User: A phenylalanine sits between a run of glutamates and a hydrophobic stretch on one helix of my target, an RNA polymerase sigma factor. I have a 72-residue minibinder for that site.

Target: MEQSSKSVCDQPVFTELFETHAEAVRNLIYYKCGDRDQAEDVMQEAFIKLWDHCKKVLFDKAKGFLCTVANNLFLNQVARKKVRLEYSKIPRSNKNVESPDFVMEEKEFMDKLQRAIGELPDGQREVFLLNRIDKKTYKEIAEMLEISVKAVEKRMHNALKKMRVLIKNI

Starting binder: PTEAEKYAAEAYRLILEAAQLALKNVKQMDDLIDILVELAIQFPEALRNGNIQTVKDTIKVAKEKIKELKNQ

This is the structural model for those sequences.
């Protein structure tokens, strides 16, 4: 029973949890808000809270604790200010070596696509991106978001339905 | 142009190509949406982070997937 009795309060164990889960927790928040700095801050604060509660949190439940805490921290920040969802833009050179027609058509399409993804309802966007970018299974997403697998399936179905409409209308 | 600018131009071109194909091939829409999302979300993050290998791999995979879907 030694491995299931790992203490989150042991610094090597805590470091392992950080190395294992920090990226997933950051991405969970990033897909909600589109703000890399906010996602990093929420992720770091979630790990501080895990440490503060380390005597009560079992090793096998640490991921769930982190995701729950990160979601709650994010919701508190949203309640205090409006969140404008922007994803990273492709960096640009100050030199314009592309033709105006070529650059405007393709770049305009990229921008419209990024806006469309950002305009998905939050629950649909996070499920969609966790599955399609982070390659999380529906079961993993259900655990991360504390919803049923059926709810994940429904959110994914609705996200795809909206994406199909958005692609047709761009 | 820098190498990053060349890959960015290719990503823009592939996004438009995949979108046009999705409009022609409704049954392939979901597969093409996957390509579009990777180019719109993952590619810019990889480029911003300087992860040039992920940038190259993302472009290569998108080209291969589009080619495969055109042959169906």
């Amino acid at each position: 029973m030694e491995q299931s009795s790992k203490s989150v309060c042991d610094q090597p164990v805590f470091t392992e949890l950080f190395e294992t889960h920090a990226e997933a927790v950051r991405n969970l928040i990033y897909y909600k808000c589109g703000d890399r700095d906010q996602a990093e801050d929420v992720m770091q604060e979630a790990f501080i809270k895990l440490w503060d509660h380390c005597k009560k949190v079992l090793f096998d439940k640490a991921k769930g604790f982190l995701c729950t805490v990160a979601n709650n921290l994010f919701l508190n920040q949203v309640a205090r200010k409006k969140v404008r969802l922007e994803y990273s833009k492709i960096p640009r050179s100050n030199k314009n070596v592309e033709s105006p027609d070529f650059v405007m058509e393709e770049k305009e399409f990229m921008d419209k696509l990024q806006r469309a993804i950002g305009e998905l309802p939050d629950g649909q966007r996070e499920v969609f991106l966790l599955n399609r970018i982070d390659k999380k299974t529906y079961k993993e997403i259900a655990e991360m978001l504390e919803i049923s697998v059926k709810a994940v399936e429904k959110r994914m179905h609705n996200a795809l339905k909206k994406m199909r409409v958005l692609i047709k209308n761009i | 142009p820098t190498e990053a600018e060349k890959y960015a131009a290719e990503a823009y071109r592939l996004i438009l190509e995949a979108a046009q194909l999705a409009l022609k091939n409704v049954k392939q829409m979901d597969d093409l949406i996957d390509i579009l999302v990777e180019l719109a979300i993952q590619f810019p993050e990889a480029l911003r982070n300087g992860n040039i290998q992920t940038v190259k791999d993302t472009i290569k995979v998108a080209k291969e997937k589009i080619k495969e879907l055109k042959n169906q």

How should I read the outcome of each edit?

Reply: All structures and binding outcomes here are computed predictions, with nothing measured. Each step is compared with the current lead, initially your starting binder.

User: Does A22W/M29W sacrifice binding strength?

Reply: Yes, predicted strength falls sharply. On binder helix 2, M29 rests against target R164, I167 and K168, whereas W29 only grazes R164. W22, on helix 1, picks up I167 and K168, but binder I33 loses target M163 and R164, suggesting that two bulky rings disturb this patch.

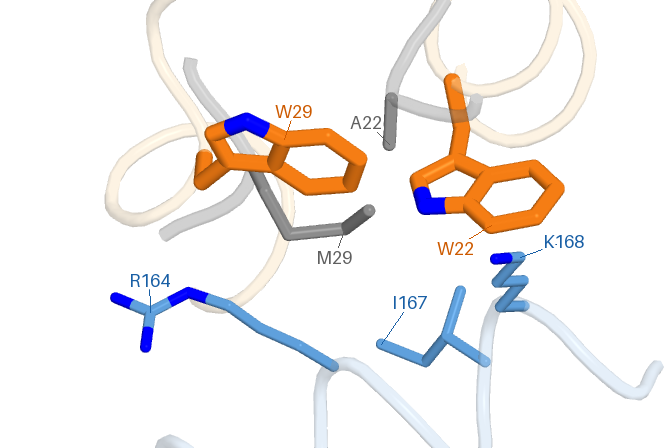
M29W/A22W beside target R164, I167 and K168, with old side chains gray, new ones orange and target residues blue. These views use one predicted model apiece and draw its polar contacts as dashes; the discussion ignores those that don't recur across predictions.

User: Rate M29L/L36A as positive, negative or null for affinity.

Reply: Strongly negative, most likely, with no reliable placement predicted. Binder L36 normally meets target L113 and I167. Alanine may leave a hydrophobic gap there, though replacing flexible M29 could also matter.

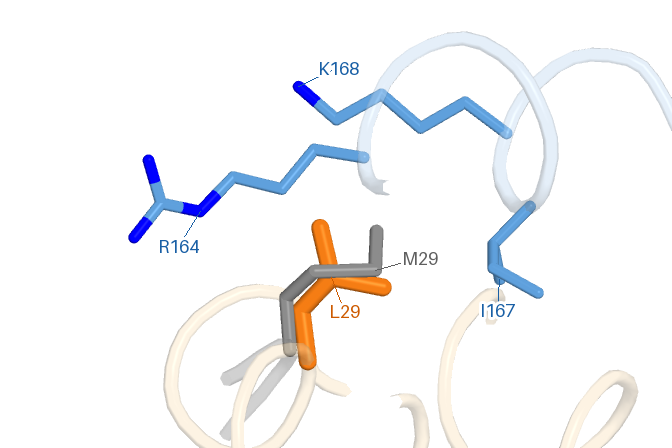
M29L near target R164, I167 and K168.

User: Does A8I/E45M still hold the target as well?

Reply: Yes, and even better in the prediction, so it becomes the current lead. Binder I8 packs against target I90, which alanine only brushed. M45 gives up glutamate's hydrogen bonds to target Y30 and S88 and its salt bridge to R36, but lies against Y30 and R36. Nonpolar packing at either position may explain the gain.

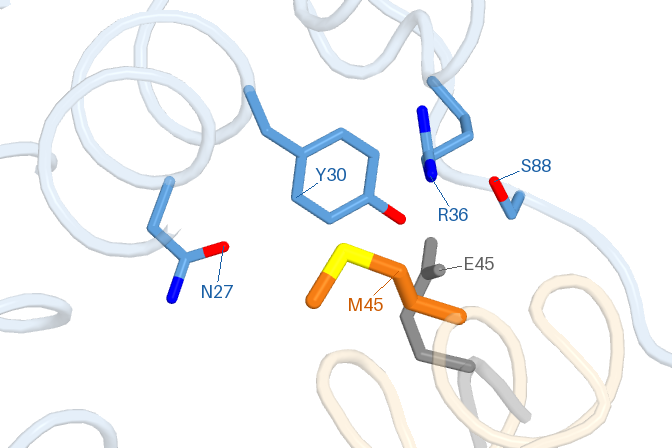
E45M among target Y30, R36 and S88.

User: With P44Q/M45K, should we expect improvement?

Reply: No, expect a steep decline, with no dependable bound arrangement. In the lead, P44 touches target S88 and I90. Losing that fit could hurt, as could putting lysine near the target's positive R36.

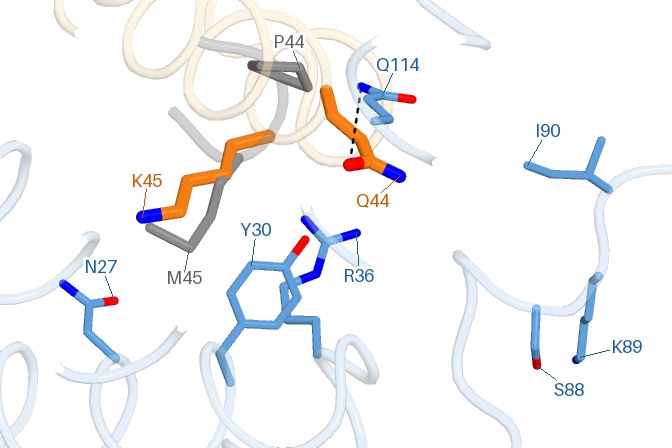
P44Q/M45K near target Y30, R36, S88 and I90.

User: Does D34G/I41F cost binding strength?

Reply: Yes, a large loss is predicted. G34 forfeits the salt bridge to target R132, and glycine may weaken the helix. F41 keeps target Y87 and I117 but trades Y30, Y31 and I133 for L85 and Q114, perhaps because the ring fits isoleucine's space poorly.

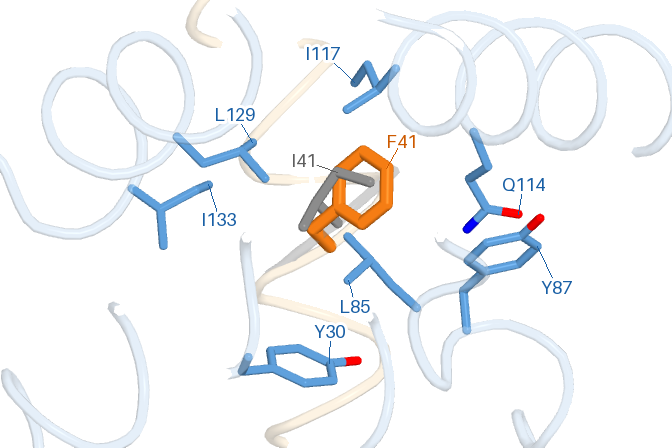
I41F among target Y30, L85, Y87, Q114, I117 and I133.

User: How would you rate L16Y/L36I for affinity?

Reply: Positive, the prediction says, and both edits join the current lead. Binder L16 hardly reached target E106. Y16 lies along E105, E106 and F109 and hydrogen-bonds to E105, plausibly suiting this mixed polar and aromatic surface. I36 retains target L113 and I167, and its share of the gain is unclear.

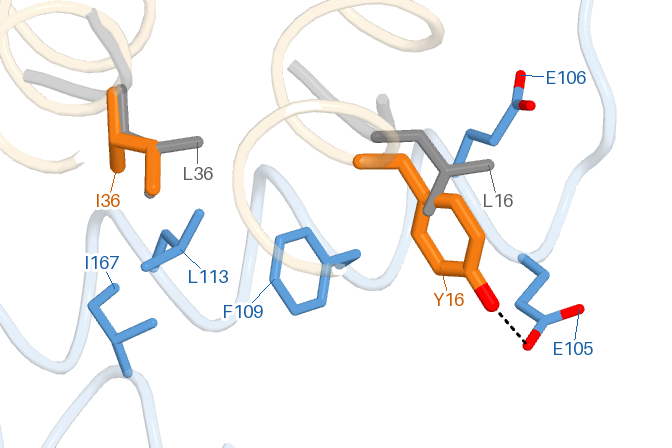
L16Y/L36I beside target E105, E106, F109, L113 and I167.

User: Does A11G/L39E hold on as well as the lead?

Reply: No, its modelled hold is far weaker. Binder A11 and L39 only skim target M110, and neither replacement makes lasting contact, so these contacts explain little. Glycine in a helix, or a partly buried charge, might unsettle the binder's fold.

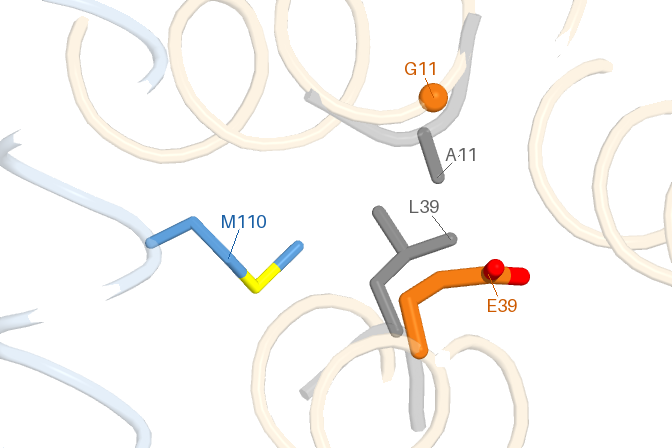
A11G/L39E near target M110.

User: Should E5R/L39A improve the binder?

Reply: No, expect a large decline. R5 just brushes target E106, where E5 had no stable partner, and A39 grazes target L113 instead of M110. The binder shifts, losing packing at its positions 15, 33 and 41. Both steps replacing L39 fare badly, hinting at a structural role.

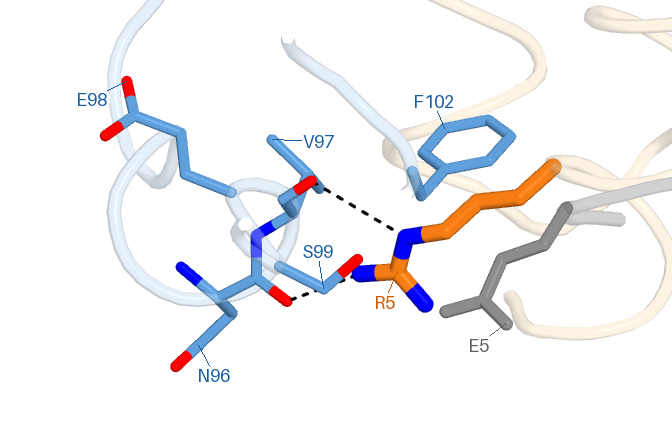
E5R near target N96, E98 and F102, with the old binder overlaid on the new pose.

User: Is strength sacrificed with I15F/Y16F?

Reply: Yes, predicted binding is much weaker. F15 adds target F109 to isoleucine's M110 and L113, while F16 loses F109 and the E105 hydrogen bond. Binder I41 also loses target Y30. Crowding at position 15 or the missing hydroxyl could be responsible.

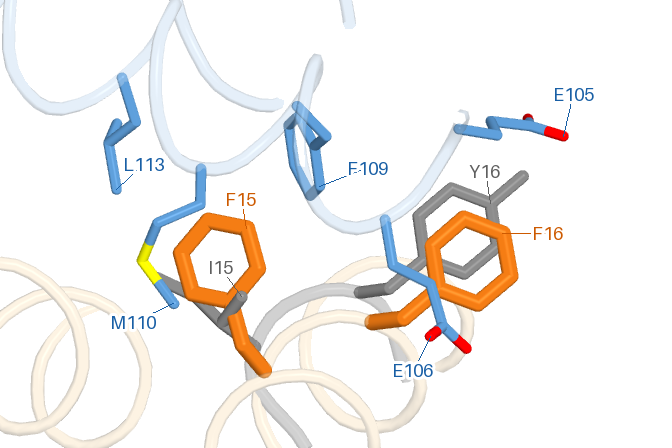
I15F/Y16F against target E105, F109, M110 and L113.

User: Is A19G/M45R positive, negative or null for affinity?

Reply: Null, as predicted here, so the lead stays. G19 loosens alanine's contact with target F109. R45 leaves target R26 and R36, keeps Y30, hydrogen-bonds to N27 and Y31, and forms a salt bridge with D134. Gains and losses may cancel.

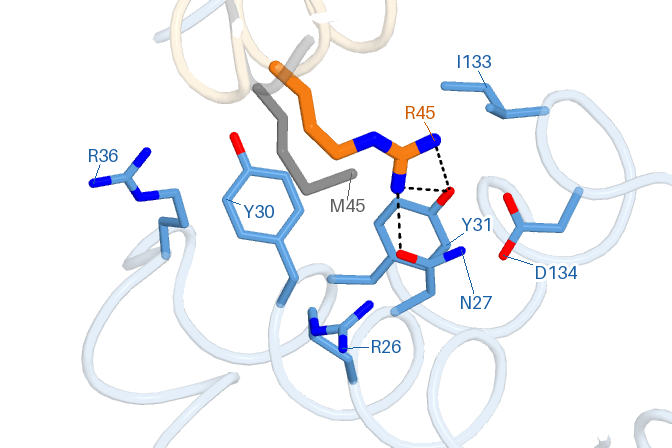
M45R among target N27, Y30, Y31 and D134.

User: Does P1R/I15L keep its hold?

Reply: Yes, about equally well in the model, leaving the lead unchanged. Either residue at binder position 1 only grazes target D101. L15 keeps target M110 and L113 and adds F109, just as phenylalanine did, so touching more residues need not help.

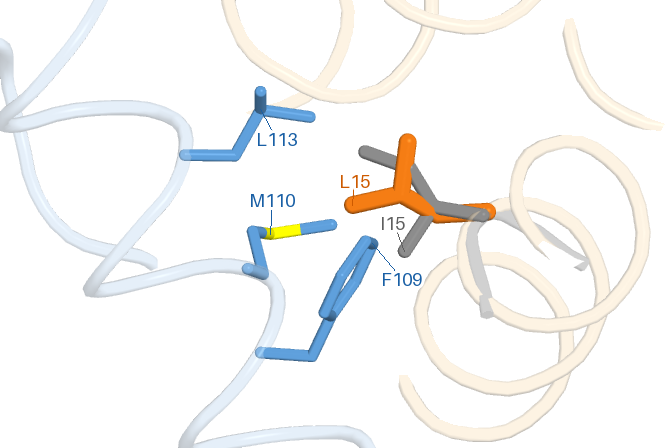
I15L beside target F109, M110 and L113.

User: If we introduce Y12D/M29Y, should binding improve?

Reply: No, expect a severe drop, with the binder's placement uncertain. The lead's Y12 spans target F102, E106, K107 and M110. Aspartate removes that broad surface and may repel E106, while tyrosine may fit poorly where binder M29 sat.

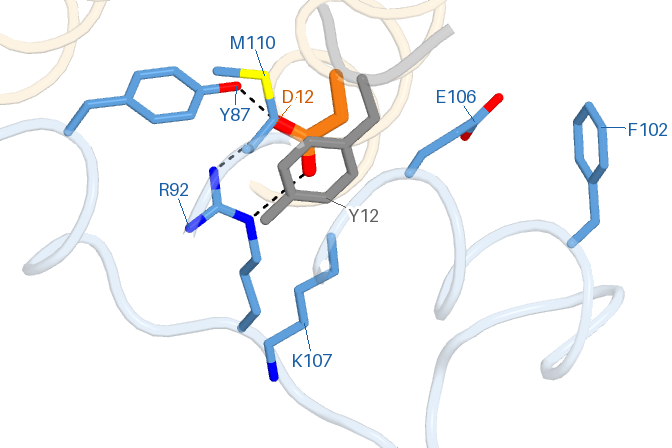
Y12D near target F102, E106, K107 and M110.

User: Does I41V/M45E give up strength?

Reply: Yes, computed binding weakens. Binder I41 nestles among target Y30, Y31, I117, L129 and I133, while the shorter valine makes only glancing contacts here. E45 regains the salt bridge to target R36 but loses methionine's packing on R26 and Y30.

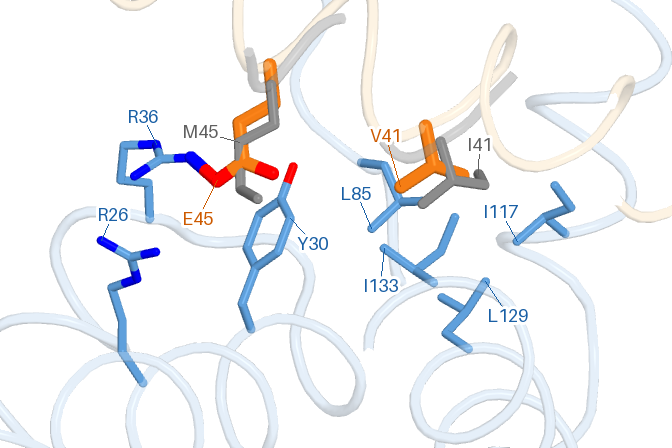
I41V/M45E among target Y30, R36, I117, L129 and I133.

User: Rate Y16H/I41V for affinity.

Reply: Most likely null by the prediction, and the lead stands. H16 keeps target E106 and F109 without the E105 hydrogen bond. This time V41 preserves isoleucine's contacts, which suggests, without isolating it, that M45E drove the previous decline.

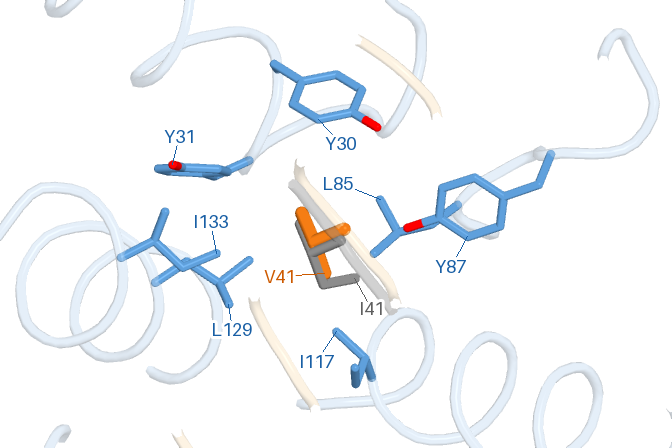
I41V among target Y30, Y31, I117, L129 and I133.

User: Does Y16V/M45Y hold the target as firmly?

Reply: Yes, its predicted hold is similar, so neither edit is kept. V16 loses target E105 but retains E106 and F109. Y45 keeps methionine's partners and adds hydrogen bonds to target R26 and E40, possibly offsetting that loss.

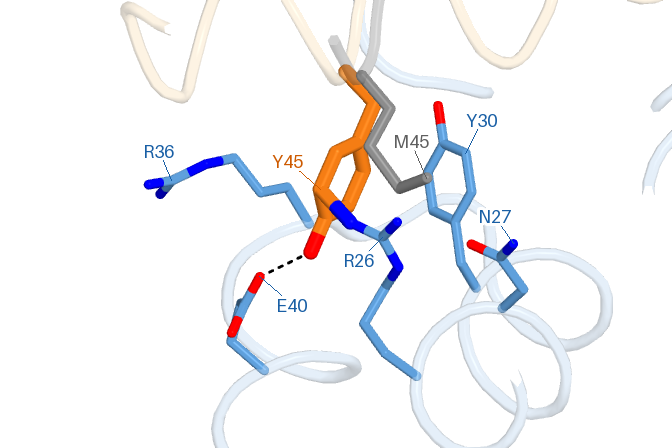
M45Y beside target R26, Y30, R36 and E40.

User: Would you expect D34A/L47A to help?

Reply: No, expect a decline. A34 still touches target R132 but cannot form the salt bridge, and binder M29 and I36 lose target I167. Binder position 47 has no consistent contact before or after, so the missing charge pair is a plausible cause, though unproven.

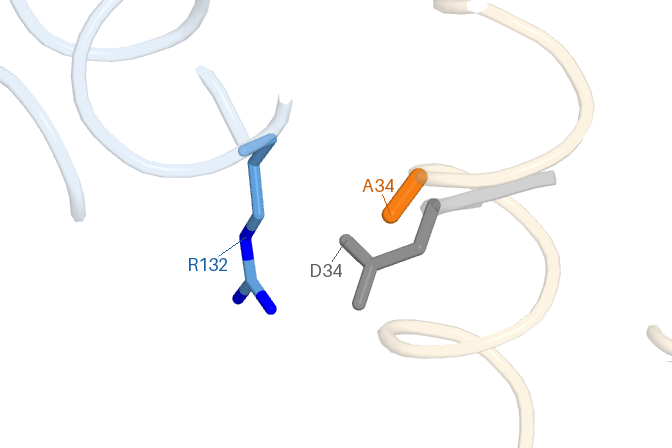
D34A beside target R132.

User: Does I15A/T54E sacrifice strength?

Reply: No, predicted strength improves, making this the current lead. A15 touches target F109 instead of M110 and L113, and binder A40 regains L113. Position 54, on binder helix 3, has no stable target contact either way. A smaller residue 15 may let the helices settle better, but E54 could contribute indirectly.

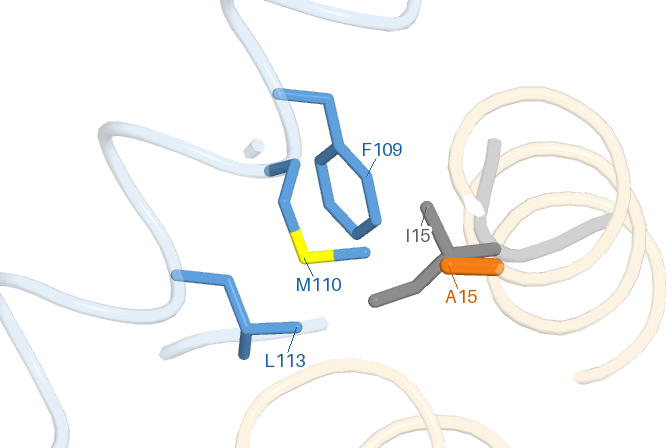
I15A near target F109, M110 and L113.

User: Positive, negative or null for I8Q/Y16F?

Reply: Null is the expectation, so the lead remains. Q8 loses isoleucine's contact with target I90. F16 keeps tyrosine's packing on target E105, E106 and F109 without the hydrogen bond. The hydroxyl looks dispensable, casting suspicion on I15F in the earlier I15F/Y16F step.

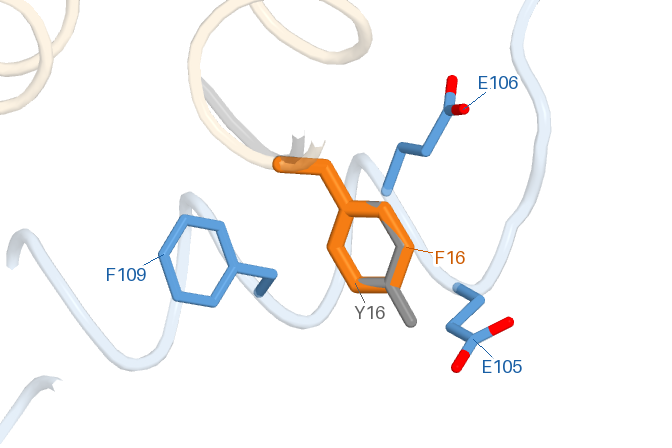
Y16F against target E105, E106 and F109.

User: Which design comes out best overall?

Reply: The one carrying A8I/I15A/L16Y/L36I/E45M/T54E. It is predicted to bind far better than the start, with a confidently modelled interface.

Final binder: PTEAEKYIAEAYRLAYEAAQLALKNVKQMDDLIDIIVELAIQFPMALRNGNIQEVKDTIKVAKEKIKELKNQ

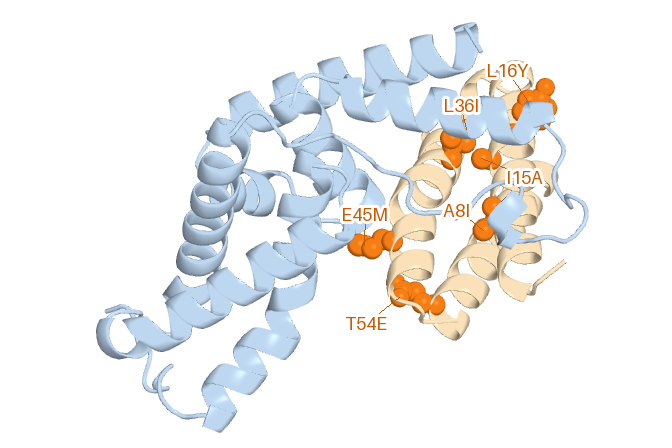
The final complex, with the target pale blue, the binder pale orange and side chains that differ from the start as orange spheres.

User: What does this target want from a binder?

Reply: The predictions favor two helices presenting a hydrophobic face edged with salt bridges. Since the edits come in pairs, individual preferences are inferences.

On binder helix 1, they favor aromatic Y12 against target F102 and M110, small A15 beside F109, and a residue 16 that reaches E106 and F109. Tyrosine serves there, though histidine, valine and phenylalanine each appear in designs that match the lead of their step.

On helix 2, they favor flexible M29 and aliphatic I33 and I36 around target I167, with V37 and a branched aliphatic residue 41 against target I133. Acidic D30 and D34 pair with target R164 and R132. Position 45 suits a side chain that packs against target Y30, with methionine retained and arginine or tyrosine apparently tolerated.

The binder changes to avoid, judging by weaker predicted binding, are aromatics at 15, 29 or 41, acids at 12 or 45, alanine at 36, loss of D34 or L39, and the P44Q/M45K pair.